A lysine on one strand of phosphate propanoyltransferase stands out from the largely uncharged patch around it. The starting design, a 63-residue minibinder, rests side chains from two helices against this lysine and its neighbors. All structures and binding outcomes here are computed, and none has been measured experimentally.

Target sequence: MDKEQLIRLVVEKIQEKLASNPPCIPASPSYPVSIGISNRHVHLSQAHVEVLFGPGYQLTPVKELQPGQFAAAETLTLVGPKGSLAKVRVLGPARRLTQVEISRTDGFTLGVFPPVRDSGFLQGTPGLVLVGPAGCLKITEGVICAARHIHFHPADAERMGIRDGDRLAVKIQGDRALVFDNVLARVNENYRLEMHIDTDEANAAGVRNGDTGILLLRQEGS

Starting binder sequence: QDESEDREMLIRVLAKIMRVLGDRGDHEKFQRVMEAIRRNGVGLIRAMARMDPDELERLFRSL

Computed backbone of the complex, before any changes:
């Protein structure tokens, strides 16, 4: 065996050893995420706060939710063609657009079909009548079933390799185990880490407020 | 007592109005119906609560 043949044999053995022991691909990381269940609620413009609750009215904070957002003391009634839902929570502070967030089950009660939407994407959605203690109004659009999402502080997102707008998967364990796919990542300085789902989703998964899901992180494309 | 009953009646009437007018149409007519209620008070609400959909539609055409 000449030197060139020996070199080729050695190179082939090295290549065989590398192929039989490929670089380790780390197991896909997973991360526990606390789950918050969002019951039906409404965000109001200030103009609509004043129609429903009176001129100059300011919403009354009673519980902080995400930083800079609160559950208000005020409630209102939603009215649709087939029924109504009383004591619906108002969230504040007032926003530019009035947005009604309900489950699909609530939609059947009211006689409307809420499409799944990210917050703020209200064009073409149905309307409802809102009734407050000082007045009522009809909105022509703004009724949605909120898309399930996770709020991230930028520090958490960077640690986990997540970008705003990413679509994630969350595994739920237990008797009604499932994987929530298509979970929107929302990254903002004002957010604390929490997954938000509605009451229909919670019931499907057998989840209660404060339960933990397992965020399944992908390290390579599809 | 009477205010609570009137509020419940208003809510039932609003659902009837939504059924007759539809959830996406006739926003201007909804506003005219609400203005008529404001002008005439609880008496109109009570009358509307007793009307069937055909009677309501005829009333709405007159507004």

Initially, the binder's M18 and F30 both lie against that lysine, target K138, and against target V129. Each round alters the incumbent, meaning the best design so far, and every changed position belongs to the binder.

## Round 1: position 11

Against the target, the variant with I to Y at position 11 is predicted to perform far worse than the incumbent. I11, in the first helix, only grazes target T77, V79 and S84, yet with tyrosine the binder has no reliable placement. The spot may need the compact, branched shape of isoleucine, which stays.

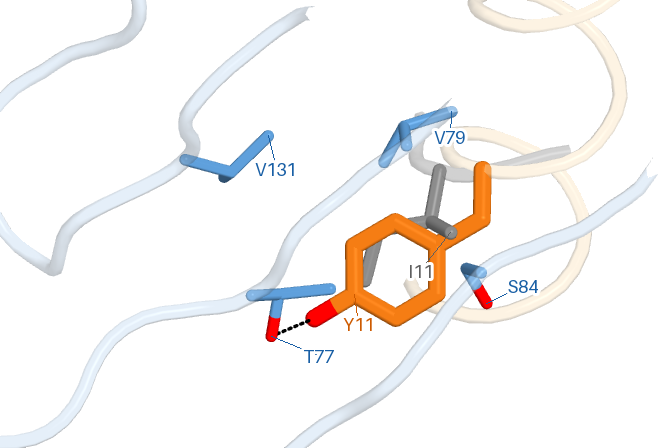
I to Y at position 11, with the old side chain in gray, the new one in orange, and target T77, V79, S84 and V131 in blue. The close-ups each come from a single predicted structure, whose polar contacts are dashed; the text counts only contacts that most of the models share.

## Round 2: positions 24, 27 and 40

The expected effect on affinity of R to P at position 24, H to Q at position 27 and N to E at position 40 is negligible. In the loop, R24's hydrogen bond to the target G124 backbone gives way to one between the P24 backbone and target K138. In the second helix, Q27 keeps histidine's contact with target T140 and adds a hydrogen bond to the K138 backbone, while position 40 has no stable contact either way. None of the changes is kept.

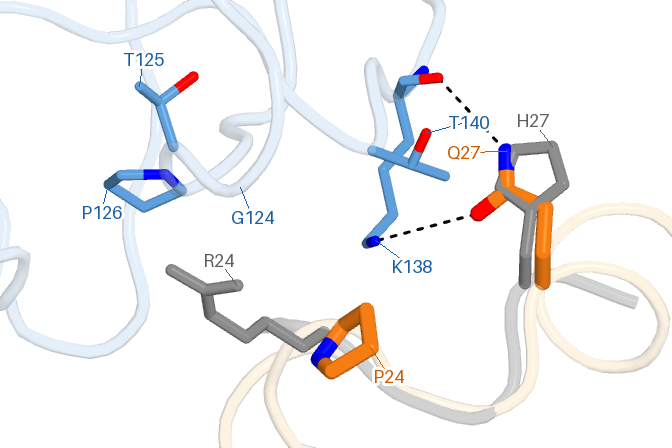
R to P at position 24 and H to Q at position 27, with target G124, K138 and T140.

## Round 3: position 14

Consider L to E at position 14, which is predicted to worsen binding greatly. L14, in the first helix, rests on target V129, whereas the variant cannot be placed with confidence. Glutamate probably loses leucine's close fit and brings a charge onto a nonpolar surface. L14 is retained.

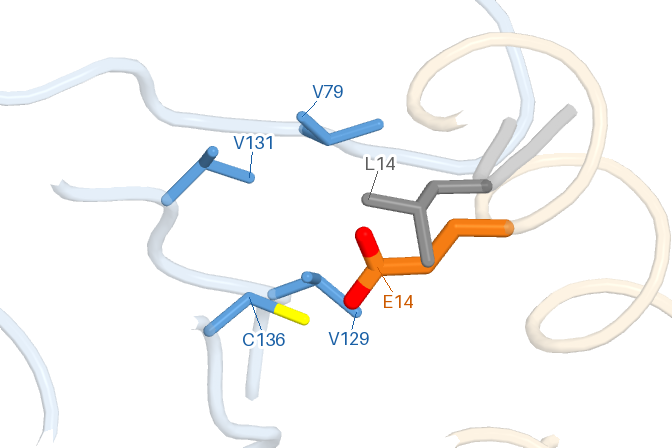
L to E at position 14, overlaid on the earlier pose beside target V79, V129, V131 and C136.

## Round 4: position 14

The variant with L to M at position 14 binds far worse, according to the prediction. Leucine's contact with target V129 is replaced by no dependable binding arrangement. Since methionine is also nonpolar, shape appears to matter here as well as hydrophobicity. The incumbent stands.

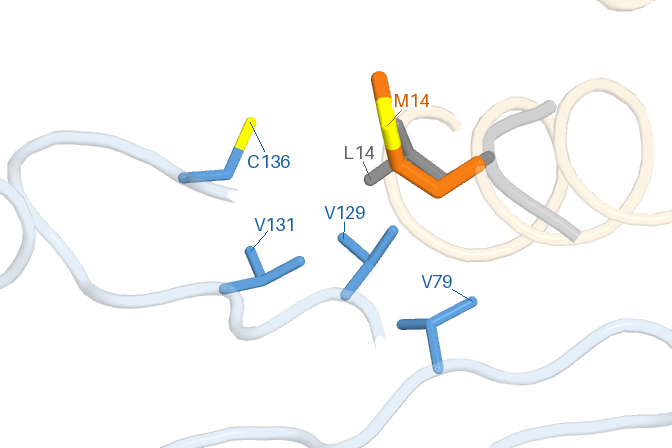
L to M at position 14, with target V79, V129, V131 and C136.

## Round 5: position 15

With A to I at position 15, the design is predicted to perform better than the incumbent. In the first helix, alanine just brushes target V79, G80 and P81, while isoleucine settles against V79, P81, K82 and G83. Binder I11 also gains packing with target V79 and V131, although binder R19 loses its packing with P81. The larger side chain plausibly fills space that alanine leaves empty, and I15 is carried forward.

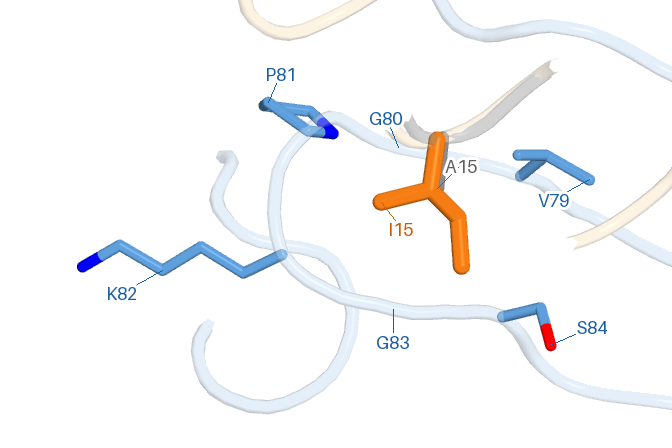
A to I at position 15, with target V79, G80, P81, K82 and G83.

## Round 6: position 24

No appreciable effect on affinity is expected from R to P at position 24. R24 lies against target G124 and hydrogen bonds to its backbone, whereas proline makes no lasting contact. The G124 interaction therefore seems to be worth little in this loop. The incumbent keeps R24.

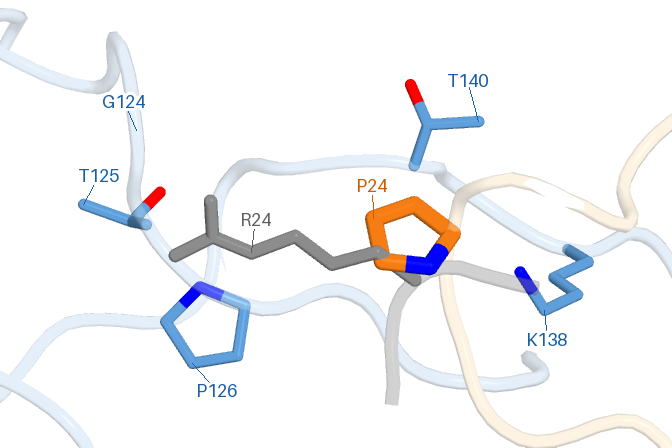
R to P at position 24, with target G124, T125, P126, K138 and T140.

## Round 7: position 27

Consider H to Q at position 27, which tends to leave predicted binding alone. Both side chains touch target T140, and glutamine also leans on K138 and hydrogen bonds to its backbone. The added contacts bring no evident gain, so H27 remains.

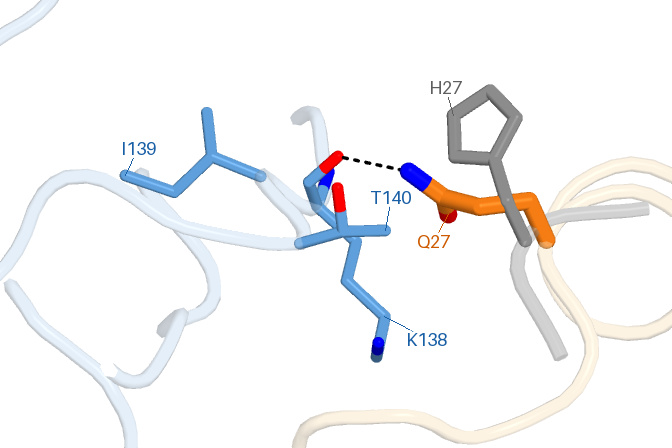
H to Q at position 27, with target K138, I139 and T140.

## Round 8: position 23

The variant with D to G at position 23 is predicted to bind better. In the loop, D23 only skims target V112, P126, G127 and K138, while the G23 backbone hydrogen bonds to K138. The neighboring binder residue R24 gains hydrogen bonds to the backbones of target T125 and T140, plus a salt bridge with E141. Glycine allows backbone angles that other residues disfavor, which may let the loop seat itself better. This variant becomes the incumbent.

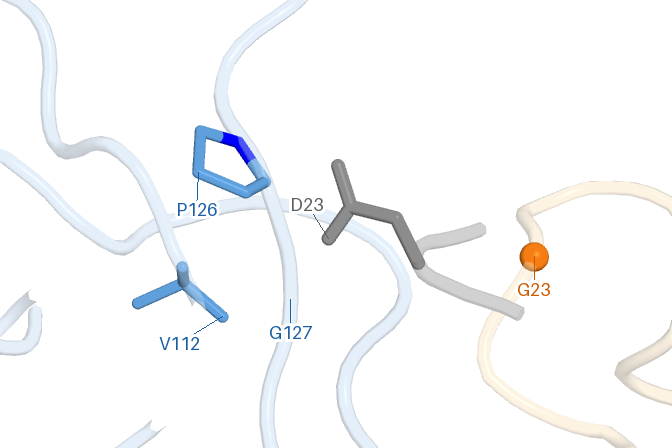
D to G at position 23, with target V112, P126 and G127.

## Round 9: position 24

Against the target, the variant with R to Y at position 24 is computed to perform worse than the incumbent. Arginine's bonds to target T125, T140 and E141 vanish, tyrosine finds no stable partner, and binder M18 loses contact with target L128. Arginine is dispensable in round 6, so its value probably depends on the interactions that arrive with G23. R24 stays.

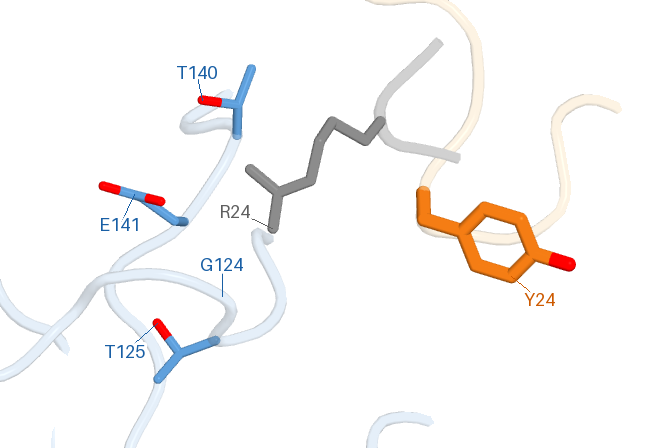
R to Y at position 24, with target G124, T125, T140 and E141.

## Round 10: position 7

The predicted effect on affinity of R to L at position 7 is detrimental. In the incumbent's first helix, R7 lightly touches target T77, V131, G132 and P133, and leucine grazes only V131. Such faint contacts do not readily explain the loss. The change is dropped.

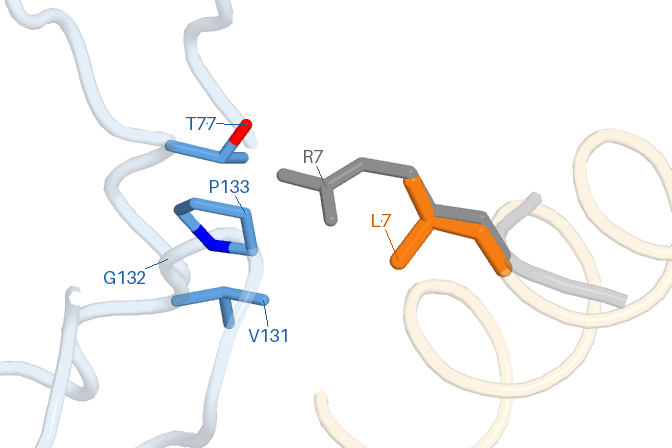
R to L at position 7, with target T77, V131, G132 and P133.

## Round 11: position 11

Consider I to M at position 11, which sharply worsens modelled binding. Isoleucine sits against target T77, V79 and V131, but methionine holds only V131. An unbranched, flexible chain seems unable to cover the same surface, and I11 is kept.

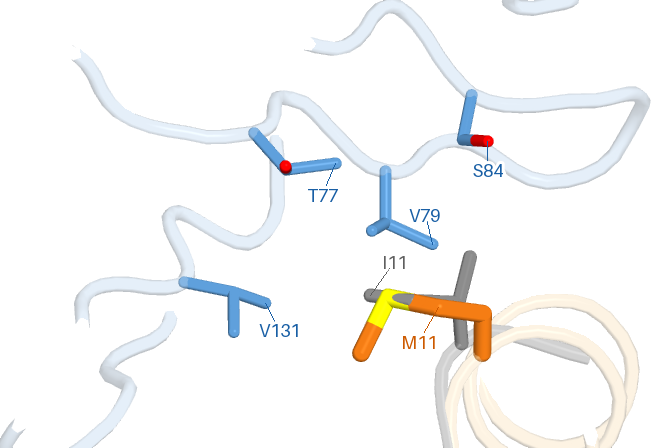
I to M at position 11, with target T77, V79, S84 and V131.

## Round 12: position 15

The variant with I to Y at position 15 is expected to bind far worse. I15 fits against target V79, K82 and G83, whereas tyrosine yields no trustworthy complex. With isoleucine outperforming both alanine and tyrosine, the space appears to suit a medium-sized aliphatic group. I15 remains.

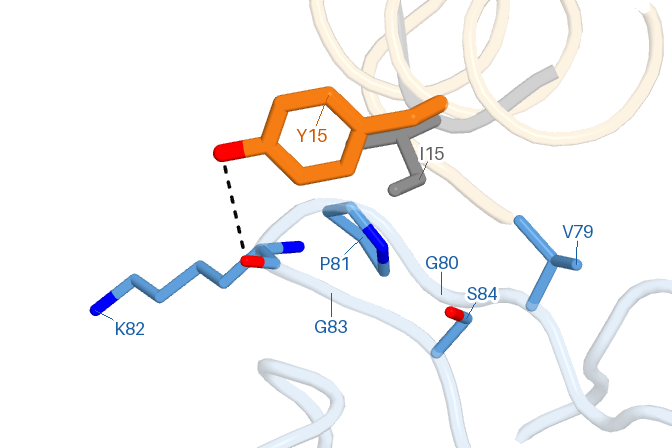
I to Y at position 15, with target V79, P81, K82 and G83.

## Round 13: position 11

With I to N at position 11, the design is predicted to perform far worse than the incumbent. In place of isoleucine's packing with target T77, V79 and V131, no clear binding mode emerges. Asparagine is roughly similar in size, but its flat, polar amide is probably a poor match for the valines. The change is discarded.

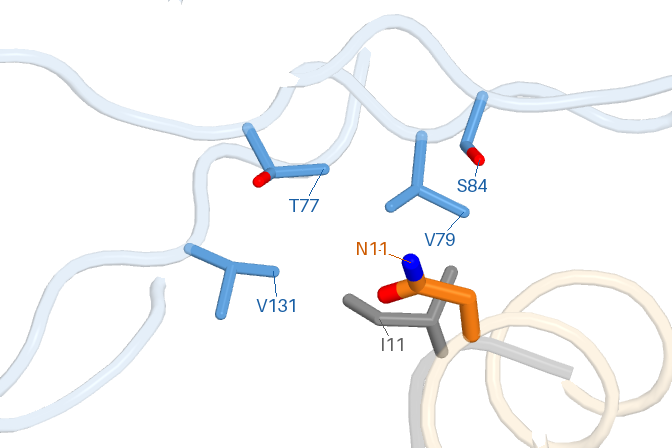
I to N at position 11, with target T77, V79, S84 and V131.

## Round 14: position 11

The computed effect on affinity of I to W at position 11 is strongly detrimental. The binder's placement becomes uncertain, presumably because the broad indole ring cannot reproduce isoleucine's fit among target T77, V79 and V131. The incumbent is unchanged.

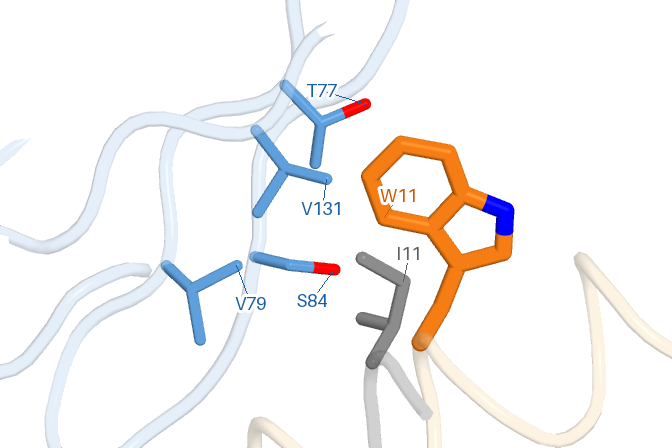
I to W at position 11, with target T77, V79, S84 and V131.

## Round 15: positions 7, 18 and 30

Consider R to K at position 7, M to Q at position 18 and F to P at position 30, which together are predicted to weaken binding severely. R7 is peripheral, but M18 in the first helix spans target G80, P81, L128, V129 and K138, and F30 in the second covers V129 and K138. The variant has no reliable placement. Glutamine may be too polar and proline may disrupt its helix, though no single change can be blamed. None is adopted.

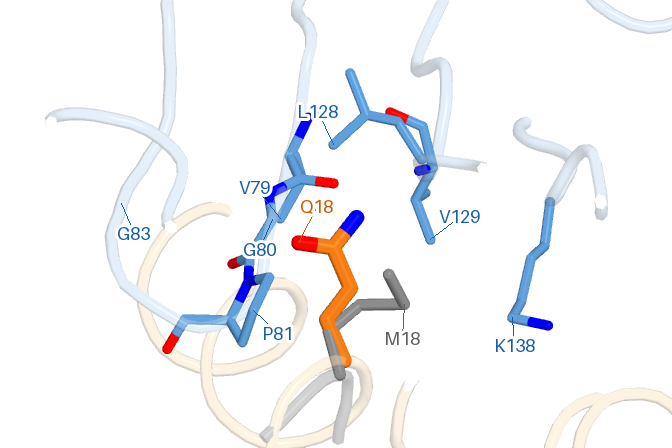
M to Q at position 18, overlaid on the earlier pose beside target G80, P81, L128, V129 and K138.

## Round 16: position 11

The variant with I to F at position 11 is modelled to bind far worse. Isoleucine's seat on target T77, V79 and V131 gives way to an uncertain arrangement. Phenylalanine is wholly nonpolar, which again suggests that hydrophobicity cannot substitute for shape. I11 stays.

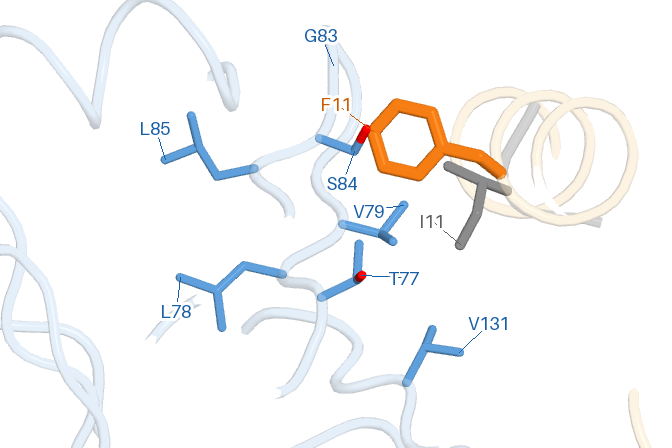
I to F at position 11, overlaid on the earlier pose beside target T77, V79, S84 and V131.

## Round 17: positions 7, 8 and 27

Against the target, the variant with R to H at position 7, E to R at position 8 and H to Q at position 27 is predicted to perform better than the incumbent. Of arginine's light contacts, H7 retains only target V131, and position 8, also in the first helix, has no stable contact before or after. Q27 preserves histidine's packing with target K138 and T140 and adds hydrogen bonds to the backbone and side chain of K138. These may help, but glutamine alone is neutral in round 7, before G23 is present, so the gain belongs to the combination. All three changes are kept.

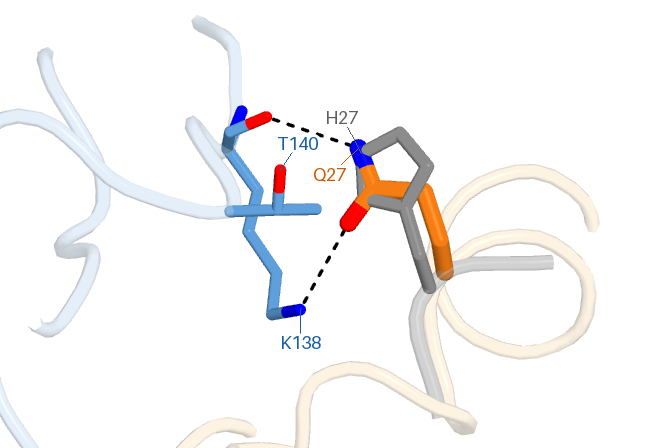
H to Q at position 27, with target K138 and T140.

## The resulting design

The round 17 variant is the best overall and is predicted to bind far better than the start. It carries H7, R8, I15, G23 and Q27.

Final binder sequence: QDESEDHRMLIRVLIKIMRVLGGRGDQEKFQRVMEAIRRNGVGLIRAMARMDPDELERLFRSL

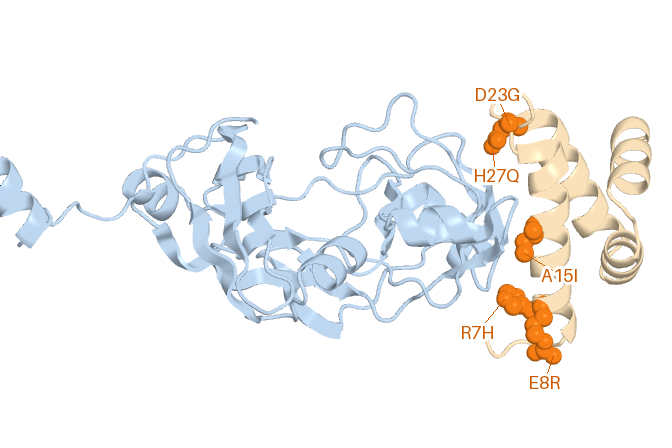
The whole final complex, with the target in pale blue, the binder in pale orange, and side chains that differ from the start as orange spheres.

The predictions favor a closely fitted nonpolar face on the binder's first helix: isoleucine at position 11 against target T77, V79 and V131, leucine at 14 against V129, and isoleucine at 15 against V79 and G83. Binder M18 and F30 extend this face over target V129 and K138, binder M34 covers target C136, and binder R19 hydrogen bonds to the target P81 backbone, although none of these is varied alone.

Beside that face, they favor glycine at binder position 23, whose backbone bonds to target K138, together with arginine at 24 to reach target T125, T140 and E141. Glutamine at 27 offers K138 a further polar partner, with a gain seen only alongside binder H7 and R8. They disfavor aromatic rings, methionine or asparagine at 11, glutamate or methionine at 14, tyrosine at 15 or 24, leucine at 7, and the combination of K7, Q18 and P30.